# Side-chain swaps in an antibody Fv against a head decoration protein

The target is the head decoration protein from Xanthomonadaceae, possibly a single domain of it: MKSTPITATAFKTGNSPFLRGGSATFSNLSASAATLQGSDTEAGTYTTLATLPATSQTEVQNLPQWIKLSAAGTVYALAG

The starting Fv, numbered sequentially along each chain: VH: EVKLLESGPGLVAPSESLSITCTISGFSGQPNMVSWIRQPPGKGLEWLGVIEGDRWTVFNSLFKSRLSITRDNSKSQVFLEMDSLQTDDTAMYYCAKDDERKYGEYWGQGTSVTVSS VL: EIVMTQSPKFMSTSIGDRVNITCKATQNILYELTWYQQKPGQSPQALIFLAMLLHTGVPARFTGSGSGTDFTLTINNVKSEDLADYFCLQDLWDHDTFGSGTKLEIK

All structures and binding effects described here are predicted by computation, and none is an experimental result.

## Round 1: heavy-chain G104 to Q, light-chain F49 to L

The first round swaps G to Q at heavy-chain position 104 and F to L at light-chain position 49, and predicted affinity decreases. Originally, G104 grazes target M1, while the framework residue F49 rests against target M1 and L78. The variant cannot be placed reliably, so crowding by glutamine and loss of the aromatic ring both remain possible causes. The starting sequence stays as the working design.

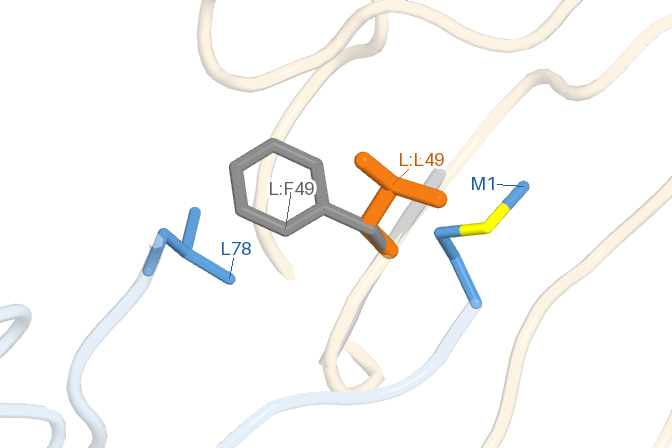
Light-chain F to L at position 49 beside target M1 and L78, with the old side chain gray, the new one orange and target residues blue. Here and below, any dashes link polar atoms that lie close in one sampled model; the discussion ignores those that don't recur across predictions.

## Round 2: heavy-chain D98 to K, light-chain T34 to W

Pairing D to K at heavy-chain position 98 with T to W at light-chain position 34 has a negative predicted effect. D98 contacts target M1 and hydrogen-bonds to the backbone of target K2, and T34 bonds to the M1 backbone. No dependable structure emerges for the variant. Either reversed charge or added bulk could disrupt this polar setting for the target's N-terminus.

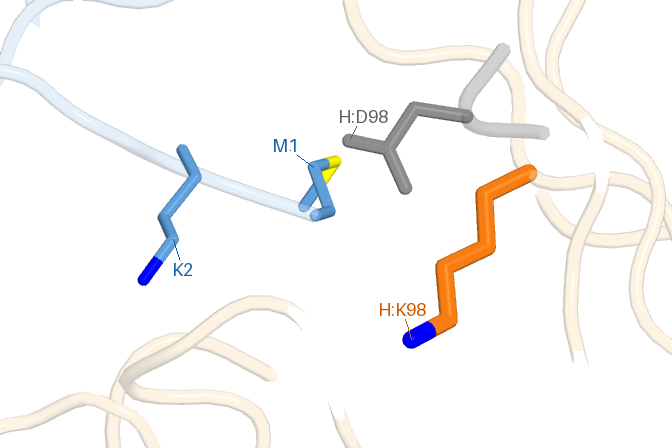
Heavy-chain D to K at position 98, with target M1 and K2.

## Round 3: heavy-chain G104 to M

With G to M at heavy-chain position 104 alone, predicted affinity decreases sharply. Glycine makes only glancing contact with target M1, and the methionine variant has no trustworthy placement. Both designs with a side chain here fare worse, suggesting that CDR-H3 needs glycine's small size or backbone freedom.

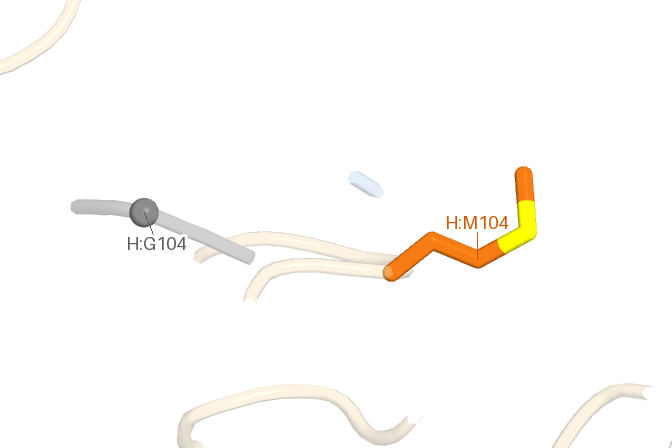
Heavy-chain G to M at position 104, with the variant laid onto the earlier design's pose.

## Round 4: heavy-chain G53 to R

Swapping G to R at heavy-chain position 53 increases predicted affinity. The glycine in CDR-H2 has no lasting target contact, whereas arginine just reaches target G80, and heavy-chain N32 gains a hydrogen bond to the G80 backbone. Because G80 ends the target sequence, a positive charge may suit its terminal carboxylate, although the benefit could be indirect. R53 enters the working design.

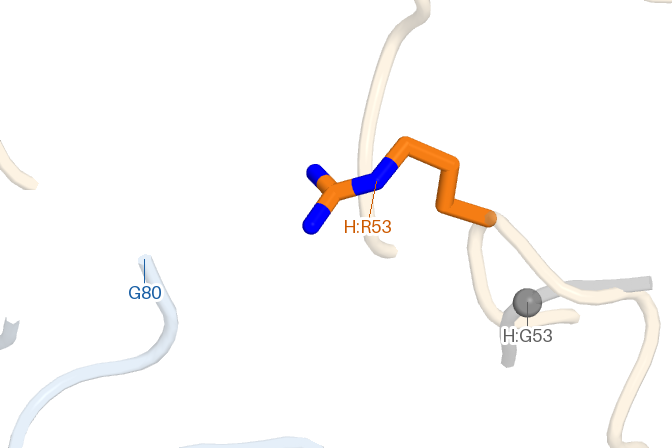
Heavy-chain G to R at position 53, with target G80.

## Round 5: light-chain L30 to E

For L to E at light-chain position 30, the predicted effect is negative. This CDR-L1 position trades nonpolar contact with target P5 for a hydrogen bond to target Y76. Elsewhere, heavy-chain W56 loses target P17 and light-chain H55 loses target M1. The new bond apparently fails to repay the lost packing, and the working design keeps leucine.

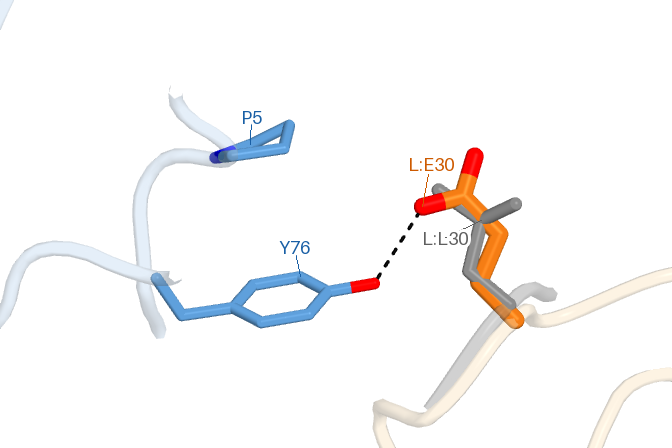
Light-chain L to E at position 30, with target P5 and Y76.

## Round 6: light-chain L92 to Y

Changing L to Y at light-chain position 92 brings a large decrease in predicted affinity. Leucine has no persistent target contact and the variant's binding geometry is uncertain, so contacts do not explain the loss.

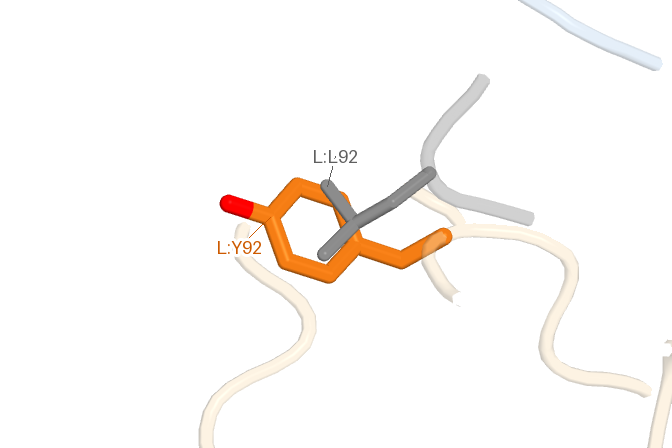
Light-chain L to Y at position 92, with no target residue close enough to draw.

## Round 7: light-chain W93 to D

The swap of W to D at light-chain position 93 has a strongly negative predicted effect. Tryptophan in CDR-L3 lies against target P17 and F18, whereas aspartate offers only a hydrogen bond from its backbone to target K2. Heavy-chain M33 and W56 also lose contact with P17. This hydrophobic patch appears to need a broad nonpolar partner, which a small charged residue cannot provide.

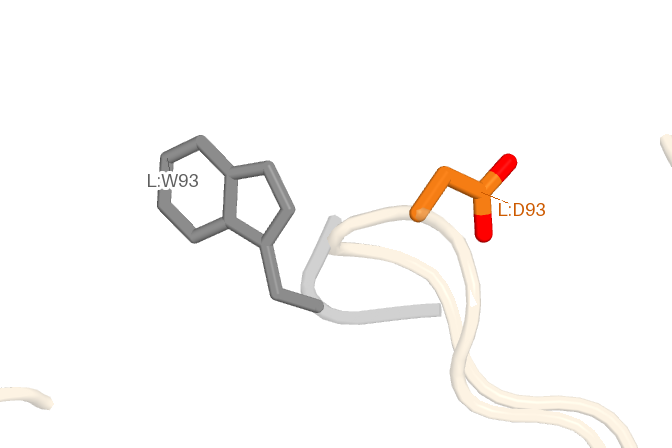
Light-chain W to D at position 93, with the old binder laid onto the new pose.

## Round 8: heavy-chain R101 to N

After R to N at heavy-chain position 101, predicted affinity decreases. Neither residue holds a steady contact with the target. Light-chain D91 and L92 gain hydrogen bonds to target M1 and K2, respectively, but heavy-chain N32 and E100 lose target G80, and heavy-chain W56 loses target P17. The effect seems indirect, perhaps a shift that loosens the heavy chain's hold.

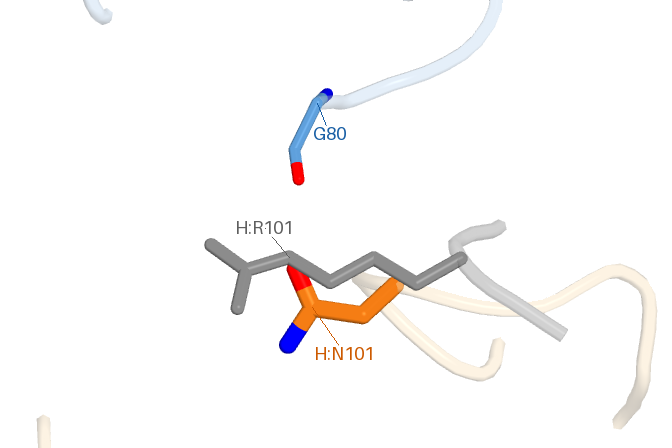
Heavy-chain R to N at position 101, with target G80.

## Round 9: heavy-chain E100 to Y, light-chain L53 to Y

This round combines E to Y at heavy-chain position 100 with L to Y at light-chain position 53, and predicted affinity decreases greatly. E100 sits against target A79 and G80, and L53 against target L29. Either site may lack room for a ring, but the variant has no reliable structure and neither swap is tested separately.

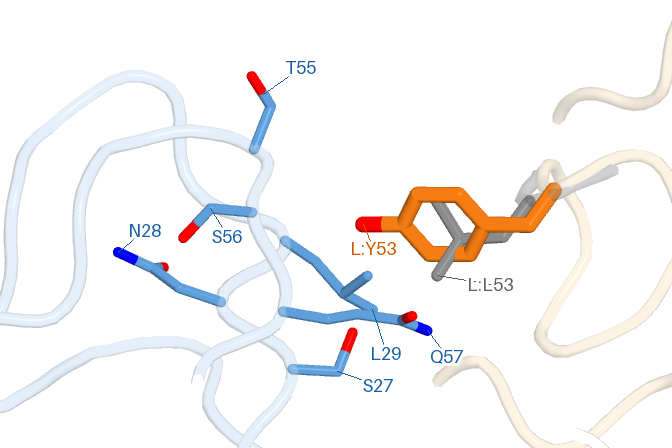
Light-chain L to Y at position 53, with target S27, N28, L29, T55, S56 and Q57.

## Round 10: heavy-chain E105 to G

With E to G at heavy-chain position 105, the predicted effect is strongly negative. Glutamate hydrogen-bonds to the backbone of target M1, and its charge may complement the amino terminus. The glycine variant cannot be positioned with confidence, plausibly because it removes this anchor and makes the loop more flexible.

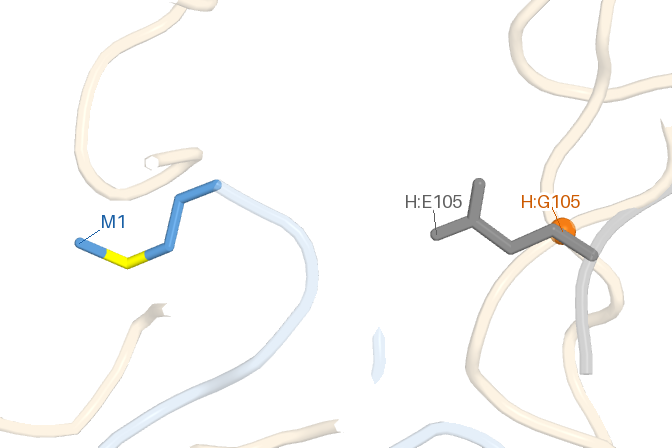
Heavy-chain E to G at position 105, with target M1.

## Round 11: light-chain L30 to E and E32 to Q

Two light-chain swaps, L to E at position 30 and E to Q at position 32, together increase predicted affinity. Position 30 again exchanges contact with target P5 for a hydrogen bond to target Y76. Q32 keeps glutamate's bond to target S3 and its contact with Y76, and adds a bond to the S3 backbone.

Since E30 alone is unfavorable in the same background in round 5, Q32 makes the difference, though it is never tested without E30. Its amide can donate hydrogen bonds as well as accept them, and it may also avoid repulsion between neighboring glutamates. Both swaps are carried forward.

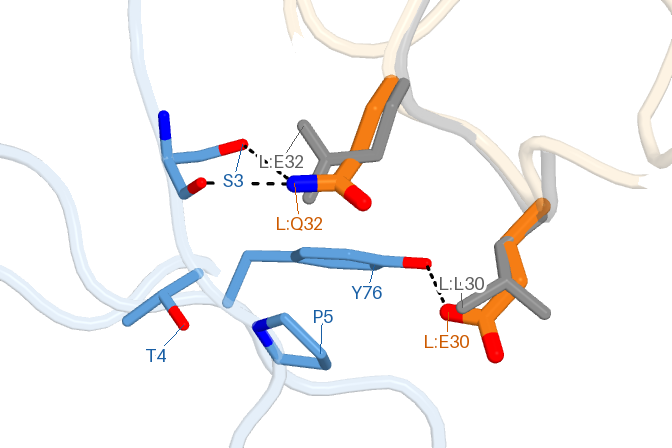
Light-chain E to Q at position 32 and L to E at position 30, with target S3, T4, P5 and Y76.

## Round 12: heavy-chain D54 to L, light-chain L50 to F

When D to L at heavy-chain position 54 accompanies L to F at light-chain position 50, predicted affinity decreases steeply. D54 lightly brushes target R20, while L50 nestles against target L29 and Y76. The variant's arrangement is unresolved. Removing a negative charge near arginine or crowding the leucine's site could each contribute.

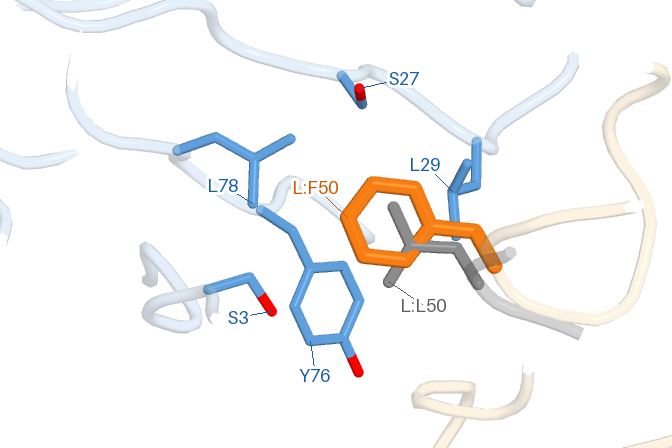
Light-chain L to F at position 50, with target S3, S27, L29, Y76 and L78.

## Round 13: light-chain L50 to V

Swapping L to V at light-chain position 50 has a large negative predicted effect. Valine still meets target L29 and Y76, so local contacts do not account for it. Farther away, heavy-chain N32 loses its bond to target G80, and heavy-chain M33 and V50 lose target K2, although the light-chain W93 backbone gains a bond to K2. The shorter, beta-branched side chain may seat the target differently.

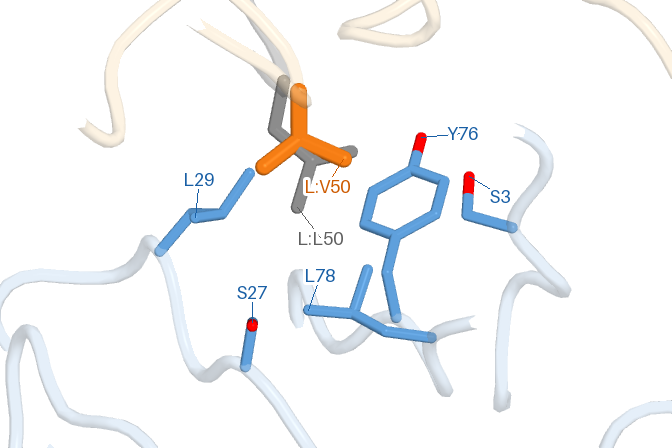
Light-chain L to V at position 50, with target S3, S27, L29, Y76 and L78.

## Round 14: light-chain Q32 to W and L50 to Y

The light chain takes Q to W at position 32 and L to Y at position 50, and predicted affinity decreases sharply. Both outgoing residues contact target Y76, with Q32 also bonding to target S3 and L50 touching target L29. No credible placement is found for the variant. The rings may overfill the space around Y76, and tryptophan is unlikely to reproduce glutamine's bonds.

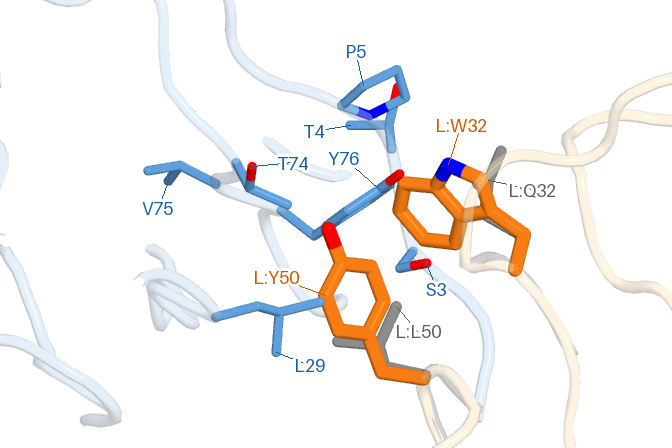
Light-chain Q to W at position 32 and L to Y at position 50, laid onto the earlier design's pose, with target S3, T4, P5, L29, T74, V75 and Y76.

## Round 15: heavy-chain E52 to T

For E to T at heavy-chain position 52, the predicted effect is positive. Threonine preserves the contact with target P17. Target K2 gains a hydrogen bond from heavy-chain S35 and contact with light-chain W93, and heavy-chain D54 settles against target R20, while heavy-chain N32 loses its bond to target G80. A compact, neutral residue probably suits the proline better and lets its neighbors close in. T52 joins the working design.

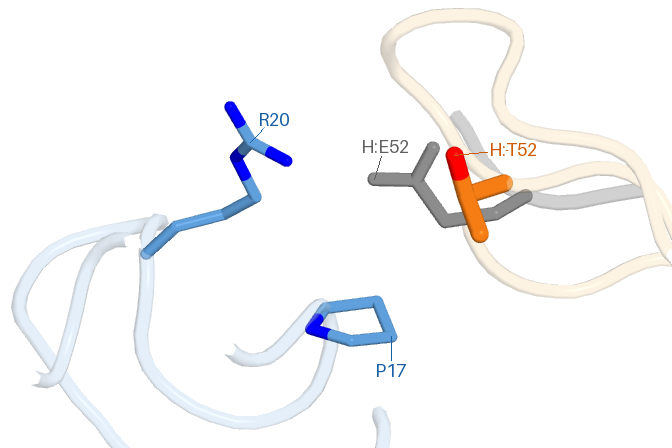
Heavy-chain E to T at position 52, with target P17 and R20.

## Round 16: light-chain L92 to Y

Tried in the updated working design, L to Y at light-chain position 92 again decreases predicted affinity greatly. Neither residue engages the target steadily. Heavy-chain N32 regains its bond to target G80, but heavy-chain M33, S35 and D54 lose contacts with target P17, K2 and R20, respectively. Both results suggest that tyrosine disturbs the antibody's own structure around CDR-L3.

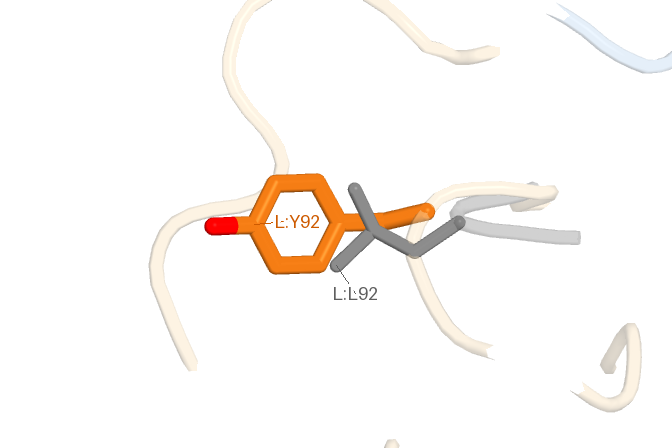
Light-chain L to Y at position 92, with no target residue near enough to show.

## The final design and what the target wants

The best design is that of round 15, with heavy-chain T52 and R53 and light-chain E30 and Q32. Its predicted affinity is far above the starting design's, and its interface is modelled with confidence.

Its sequence: VH: EVKLLESGPGLVAPSESLSITCTISGFSGQPNMVSWIRQPPGKGLEWLGVITRDRWTVFNSLFKSRLSITRDNSKSQVFLEMDSLQTDDTAMYYCAKDDERKYGEYWGQGTSVTVSS VL: EIVMTQSPKFMSTSIGDRVNITCKATQNIEYQLTWYQQKPGQSPQALIFLAMLLHTGVPARFTGSGSGTDFTLTINNVKSEDLADYFCLQDLWDHDTFGSGTKLEIK

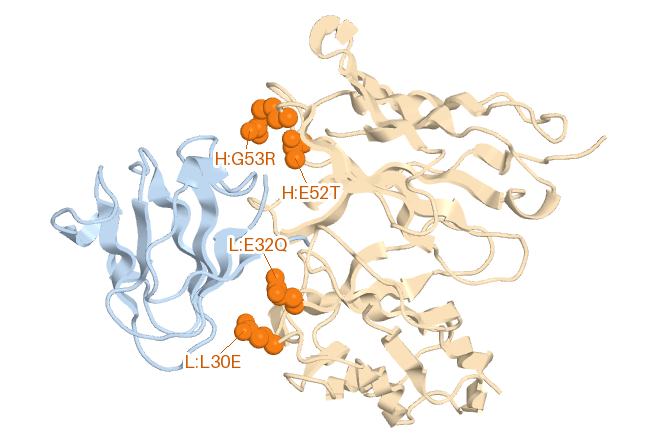
The final complex, with the target pale blue, the binder pale orange and side chains that differ from the start as orange spheres.

The predictions favor a polar, acidic site for target M1 and K2. Heavy-chain D98 and E105 and light-chain T34 and D91 bond to their backbone, while K2 also forms a salt bridge with light-chain D96 and a hydrogen bond with heavy-chain S35. Light-chain F49 and H55 rest against M1.

At target P17 and F18, they favor nonpolar cover from light-chain W93 and heavy-chain M33, with heavy-chain W56 and the small, neutral T52 beside P17. Nearby, acidic heavy-chain D54 pairs with target R20, and arginine is preferred to glycine at heavy-chain position 53, near target G80.

Around target L29 and Y76, the favored light-chain surface combines Y31, leucines at positions 50 and 53, and an amide at position 32 that bonds to target S3. Light-chain E30 is favored only in combination with that amide. Heavy-chain Y103 covers target Q57 and L78.

The predictions argue against removing acids near the target's N-terminus, replacing light-chain W93 with a small charged residue, or resizing light-chain L50. They also favor leaving heavy-chain G104 and R101 and light-chain L92 alone, since a position with little target contact is not necessarily free to change.